Interviewer: The target is a Rieske domain-containing protein from a Pelagibacterales bacterium.

Target sequence: MIKKKIGTINELDKNNQFSRWVNDHDILIYKHDNKIEAISNICPHFGGPIGYHEIKIVDNKPVFTCLWHNLQFCIKSGECTTHNNLKLRKYNVEVEDEAIFVYIN

Starting minibinder: SNLQHIKRVVAEAIRAVRRRMAKVGDTDDLINFLKTLKELKRDFDKMSESEFDSLELKERVLEYLVHEAKDPEMKKTVEEIVKQ

The two are predicted to dock like this:
Amino acid sequence: MIKKKIGTINELDKNNQFSRWVNDHDILIYKHDNKIEAISNICPHFGGPIGYHEIKIVDNKPVFTCLWHNLQFCIKSGECTTHNNLKLRKYNVEVEDEAIFVYIN
Amino acid sequence: SNLQHIKRVVAEAIRAVRRRMAKVGDTDDLINFLKTLKELKRDFDKMSESEFDSLELKERVLEYLVHEAKDPEMKKTVEEIVKQ
Repeated sequence: MIKKKIGTINELDKNNQFSRWVNDHDILIYKHDNKIEAISNICPHFGGPIGYHEIKIVDNKPVFTCLWHNLQFCIKSGECTTHNNLKLRKYNVEVEDEAIFVYIN
Repeated sequence: SNLQHIKRVVAEAIRAVRRRMAKVGDTDDLINFLKTLKELKRDFDKMSESEFDSLELKERVLEYLVHEAKDPEMKKTVEEIVKQ
């Protein structure tokens, strides 16, 4: 398990989310319900970005929407709402002194 | 084709990022953008014309490239590239 700095708290001030590459992982960091979480920014369909649009509420569930083909993924589970076989990886996050860290295998 | 246009834009953007890095160093913003461009190149090299042939998708990709160019000078360069 490798801990890597991915950004700072102030990068969440404007849009409550940002994405960044850490090694070979494109990771979306977002703040929701006063929690900072991390999910893959790479759609498993055709590699489109997950974090271009803000979180939206669909059928009372918060989702991310892939920019390419509008597939929607539950922000908590990473599961696609329409394709049972498509899922985004979740990453563990820590915040230390305004810095945000993610854990990668 | 729309796919060939995007492939050319991505390739040109990669060359521009490398020239920018040669001038100012491998900043975090430039490293991040280069990784995004390389991944897009890999994905589009595998995609068929029919899978991509959408004006709407081409326009979304071009808009995304400008958005992801966080370095101010790189963003100007990408804006010029996508207008061609």

Designer: All structures and binding outcomes here come from computer prediction, not from experiment.

Interviewer: What does M47K/V61L/Y64G do to the starting design?

Designer: Predicted binding is greatly reduced, with no reliable placement on the target. Originally, binder M47 rests on target F46, V61 on target W68, and Y64 on target P49, Y52, L67 and W68. Glycine removes that broad ring and tends to destabilize helices, making it a suspect, though the edits aren't tested separately.

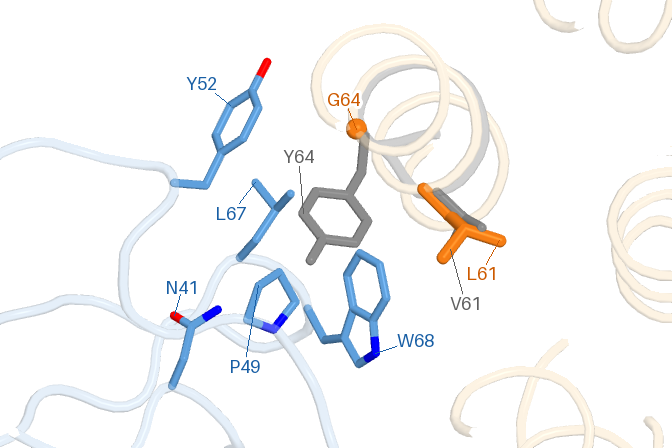
Y64G/V61L overlaid on the earlier pose near target P49, Y52 and W68, with old side chains gray, new ones orange and target residues blue. In every panel, a dashed line is a polar contact in that particular model; the text counts only contacts that most of the models share.

Interviewer: What about E51M/Y64D/H67F?

Designer: That is computed to be strongly unfavorable, and the pose becomes uncertain. In the template, binder E51 touches target F46 and binder H67 touches target Y52. Y64D puts a short, charged side chain against a largely nonpolar patch, plausibly a poor substitute for the ring.

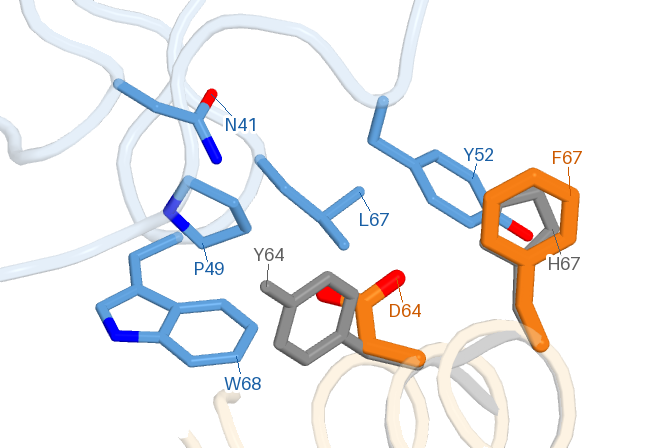
Y64D/H67F overlaid on the earlier pose near target P49, Y52 and L67.

Interviewer: And L40P/D43V, in the binder's second helix?

Designer: It is expected to hurt badly, leaving no dependable pose. Binder L40 only grazes target W68, as D43 does target F46 and G47. With so little contact to lose, I suspect proline disrupts the helix.

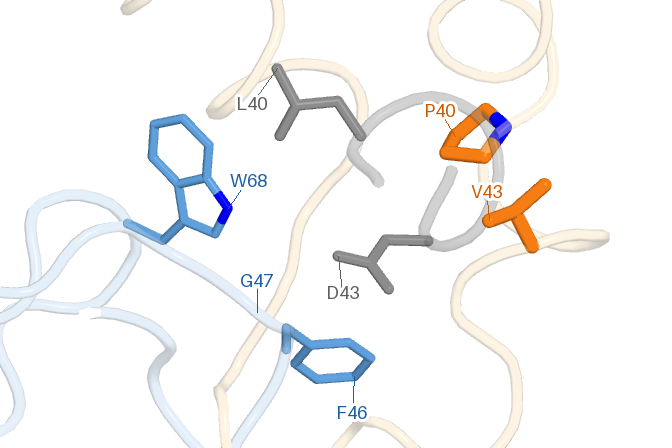
L40P/D43V overlaid on the earlier pose near target F46, G47 and W68.

Interviewer: How does T36I/L57Y/E68N fare?

Designer: Predicted binding falls sharply, and the binder has no settled position. Isoleucine cannot make binder T36's hydrogen bond to target W21, and tyrosine may crowd the spot where binder L57 meets target W68. Binder E68 has no lasting contact to lose.

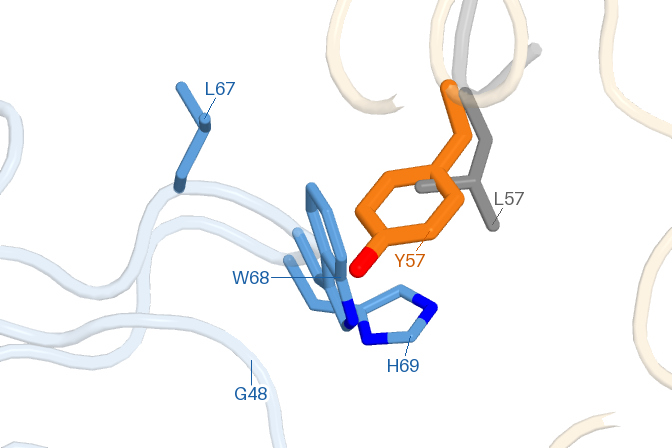
L57Y overlaid on the earlier pose near target L67, W68 and H69.

Interviewer: What happens with N32E/H67Y?

Designer: The pair is computed to be very unfavorable, with no trustworthy pose. Binder N32 hydrogen-bonds to the backbone of target W21, and glutamate is longer and lacks the amide's donor group. Tyrosine also enlarges the binder ring facing target Y52, so either edit could matter.

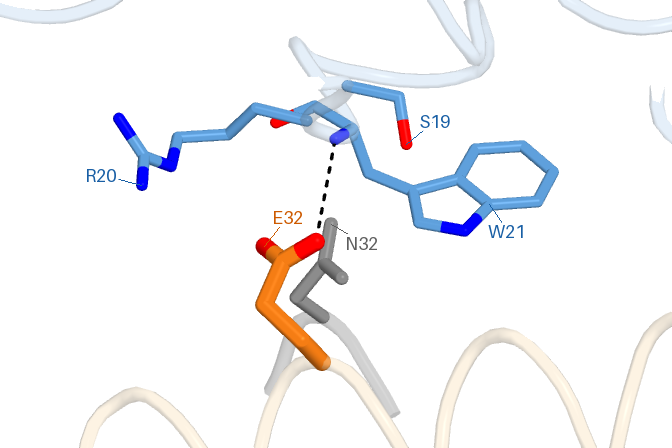
N32E near target S19, R20 and W21.

Interviewer: And N32F/K35R/E63F?

Designer: They are expected to hurt severely, and the placement is unreliable. Phenylalanine can reproduce neither binder N32's hydrogen bond to target W21 nor binder E63's to target Y52. Arginine at least keeps the charge of binder K35, which lies on target W21 and bonds to target N23's backbone.

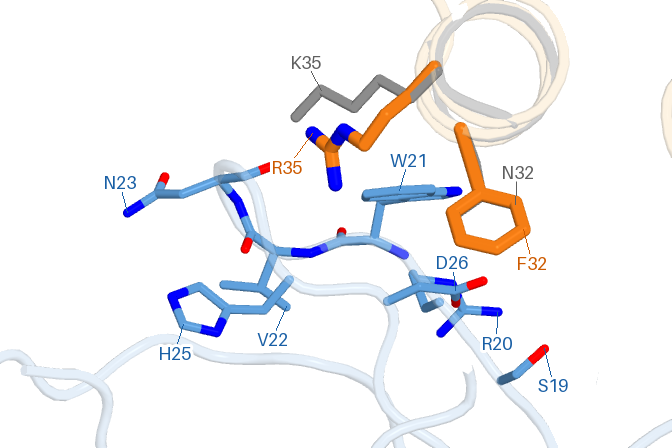
K35R/N32F overlaid on the earlier pose near target R20, W21 and N23.

Interviewer: What does L40Q/E63L give?

Designer: Much reduced predicted binding, with no convincing pose. Leucine gives up binder E63's hydrogen bond to target Y52, while glutamine makes binder position 40 polar beside target W68. Either could be costly.

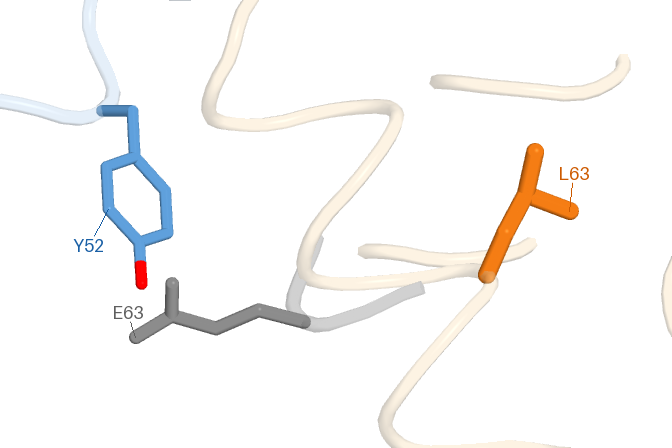
E63L overlaid on the earlier pose near target Y52.

Interviewer: How about E39H/R60N/E68K?

Designer: Predicted binding is improved, and this becomes the template. Binder H39 keeps glutamate's contact with target W21 and adds target I42. Binder N60 still touches target L67 and bonds to its backbone, though arginine's bond to target W68 is gone. Binder K68 reaches target S19 with a new hydrogen bond. The added contacts may explain the gain, but no single edit can take credit.

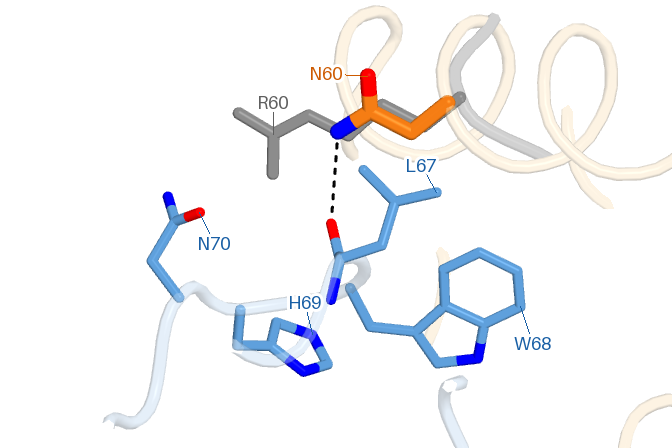
R60N near target L67, W68 and H69.

Interviewer: What does L40F/D43I do on that template?

Designer: It is computed to be favorable, so both edits carry forward. The old side chains only brush the target, whereas binder F40 packs against target W68, and binder I43 against target G47 and W68. A larger ring and a nonpolar replacement for aspartate probably cover the tryptophan better.

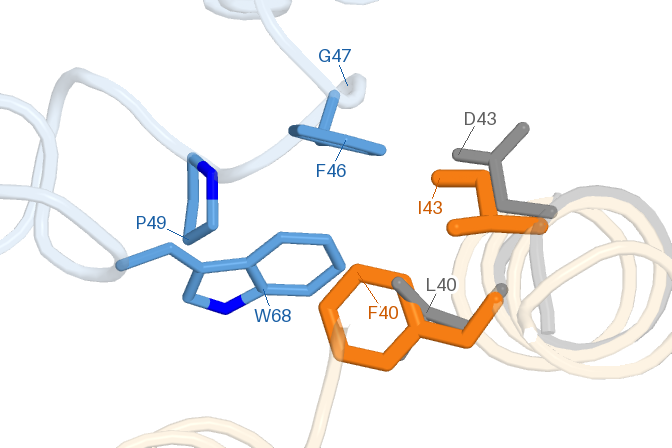
D43I/L40F near target G47, P49 and W68.

Interviewer: And F44Y/N60W?

Designer: This step is expected to hurt. Binder position 44 meets target W68 with either ring. Binder W60 spreads over target Y52, H53 and L67 but loses asparagine's bond to the L67 backbone. The extra surface may not repay that loss, or Y44's hydroxyl may be poorly accommodated.

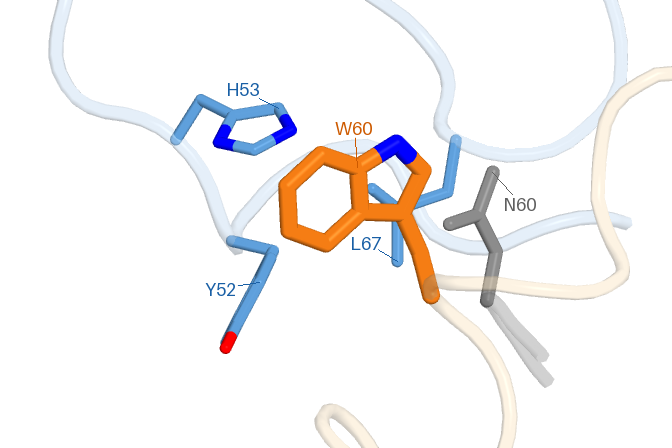
N60W near target Y52, H53 and L67.

Interviewer: What comes of N32T/L57R/Y64R?

Designer: Predicted binding drops steeply, and no clear pose emerges. In this template, binder Y64 bonds to target N41 and lies against target P49, Y52 and L67, while binder L57 meets target W68. Arginines bring charge to both largely nonpolar sites. Threonine may also fall short of the target W21 backbone that binder N32 reaches.

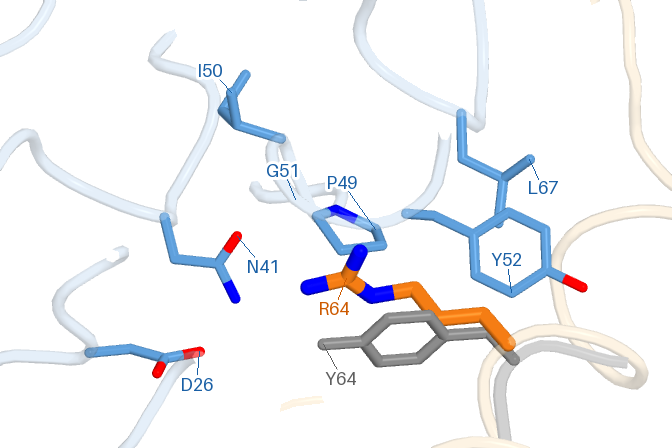
Y64R overlaid on the earlier pose near target N41, P49 and Y52.

Interviewer: And K35R/L57T/Y64H?

Designer: The combination is computed to be unfavorable. Binder R35 keeps lysine's contacts, and T57 trades target W68 for packing and a backbone bond at target L67. Binder H64 retains tyrosine's packing but not its bond to target N41. Elsewhere, binder E63 and H67 leave target Y52 and N60 loses its backbone bond, while binder S54 and L55 pick up target H69 and W68. The third helix seems to shift.

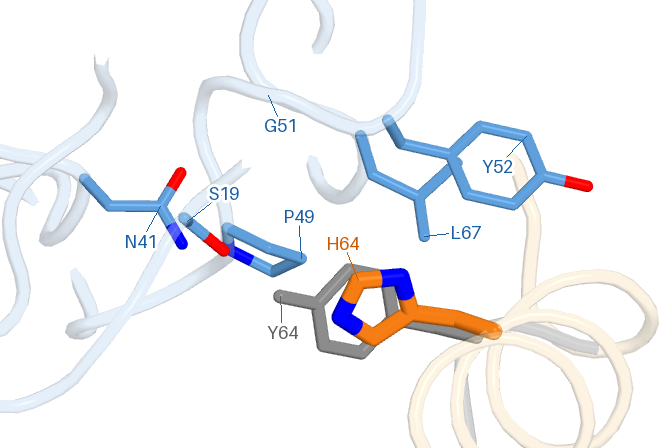
Y64H near target N41, P49, Y52 and L67.

Interviewer: What about E51D/N60D/Y64E?

Designer: Predicted binding is heavily reduced. Binder D51 gains contact with target F46, but D60 loses the bond to target L67's backbone, perhaps because aspartate cannot donate one. Binder E64 keeps target P49 and Y52 while losing N41 and L67. Binder L57, E63 and H67 also lose packing, despite new contacts elsewhere.

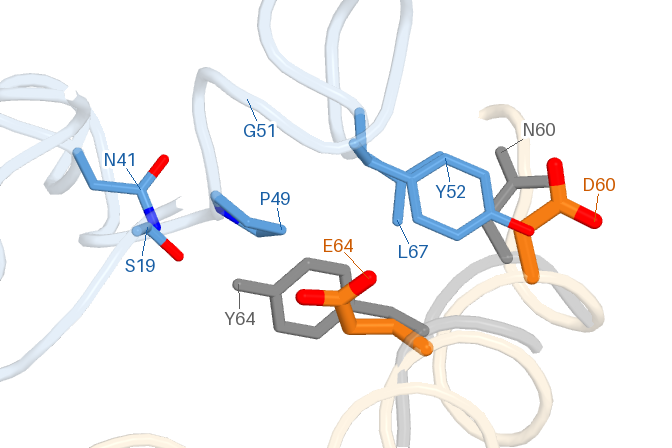
Y64E/N60D near target N41, P49, Y52 and L67.

Interviewer: How does S48T/H67F compare?

Designer: Predicted binding is about unchanged, so the template stays. Binder position 48 remains out of steady contact, and F67 lies on target Y52 as histidine does. Binder F40 adds target P49 without evident benefit. This suggests H67F isn't the main problem in the earlier E51M/Y64D/H67F, although the template differs.

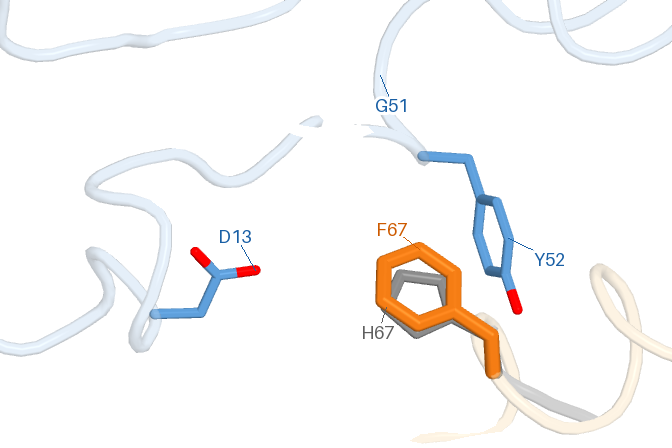
H67F near target G51 and Y52.

Interviewer: And N2L/I6V, in the first helix?

Designer: The pair is computed to be roughly neutral and isn't kept. Neither position engages the target before or after. Binder residues 54 to 56 gain contacts with target W68 and H69 while L57, N60 and E63 lose some, a rearrangement these distant edits don't readily explain.

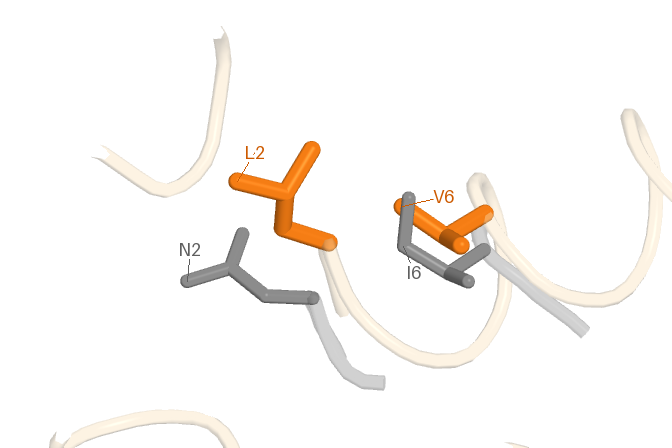
N2L/I6V, with no target residue close enough to draw.

Interviewer: What does H67F/K75R do?

Designer: It is expected neither to help nor to hurt much, and the template stands. Binder F67 again meets target Y52, and position 75 makes no stable contact either way. Binder F40 gains target P49 as binder M47 loses target F46.

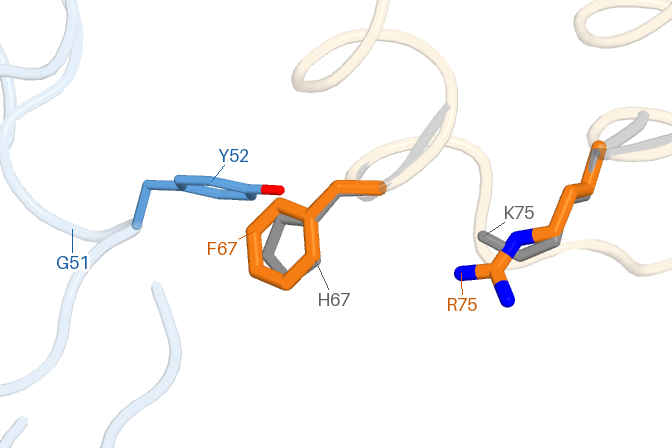
H67F/K75R, with target G51 and Y52.

Interviewer: And I43S/H67D?

Designer: Predicted binding is essentially unchanged, so neither is adopted. Binder S43 keeps target W68 and exchanges packing on target G47 for a bond to target F46's backbone. Binder D67 leaves target Y52 and N60 loses its backbone bond, while binder H39, F40 and M47 gain packing, which may compensate. Neither isoleucine nor the ring at 67 looks indispensable.

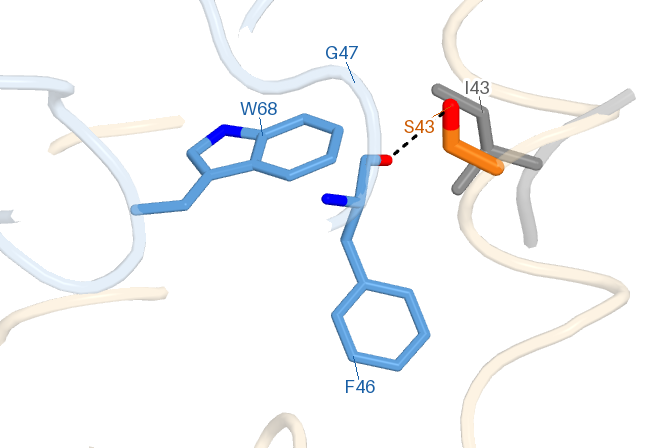
I43S near target F46, G47 and W68.

Interviewer: Which design comes out best overall?

Designer: The one carrying E39H/L40F/D43I/R60N/E68K. Its predicted binding is greatly improved over the start, with a confidently modelled interface.

Its sequence: SNLQHIKRVVAEAIRAVRRRMAKVGDTDDLINFLKTLKHFKRIFDKMSESEFDSLELKENVLEYLVHKAKDPEMKKTVEEIVKQ

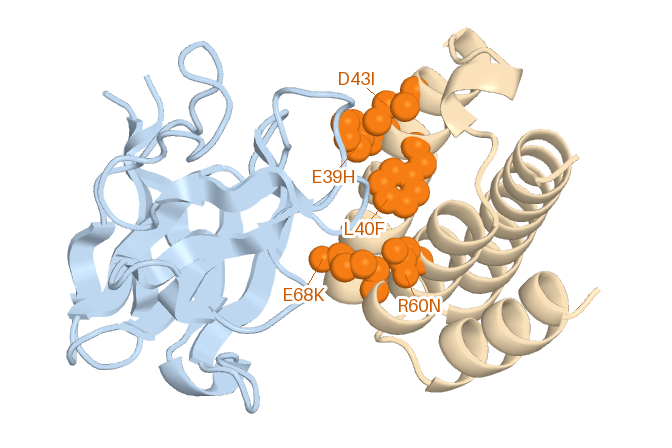
The whole final complex, with the target pale blue, the binder pale orange and side chains changed from the start as orange spheres.

Interviewer: What does this target want from a binder?

Designer: The predictions favor nonpolar cover for target W68, supplied by binder F40, I43, F44, L57 and V61, although serine can pass at 43. They favor tyrosine at binder 64, packing on target P49, Y52 and L67 while bonding to N41. Every variant replacing it fares worse, always alongside other edits.

Around that core they favor well-placed polar groups: binder N32, K35, T36 and H39 around target W21, binder N60 at target L67's backbone, binder E63 at target Y52, and binder K68 at target S19. Binder positions 2, 6, 48, 67 and 75 appear tolerant. The grouped edits argue against proline in the second helix, glycine or charge at 64, and trading the hydrogen bonds at 32, 36, 60 or 63 for nonpolar bulk.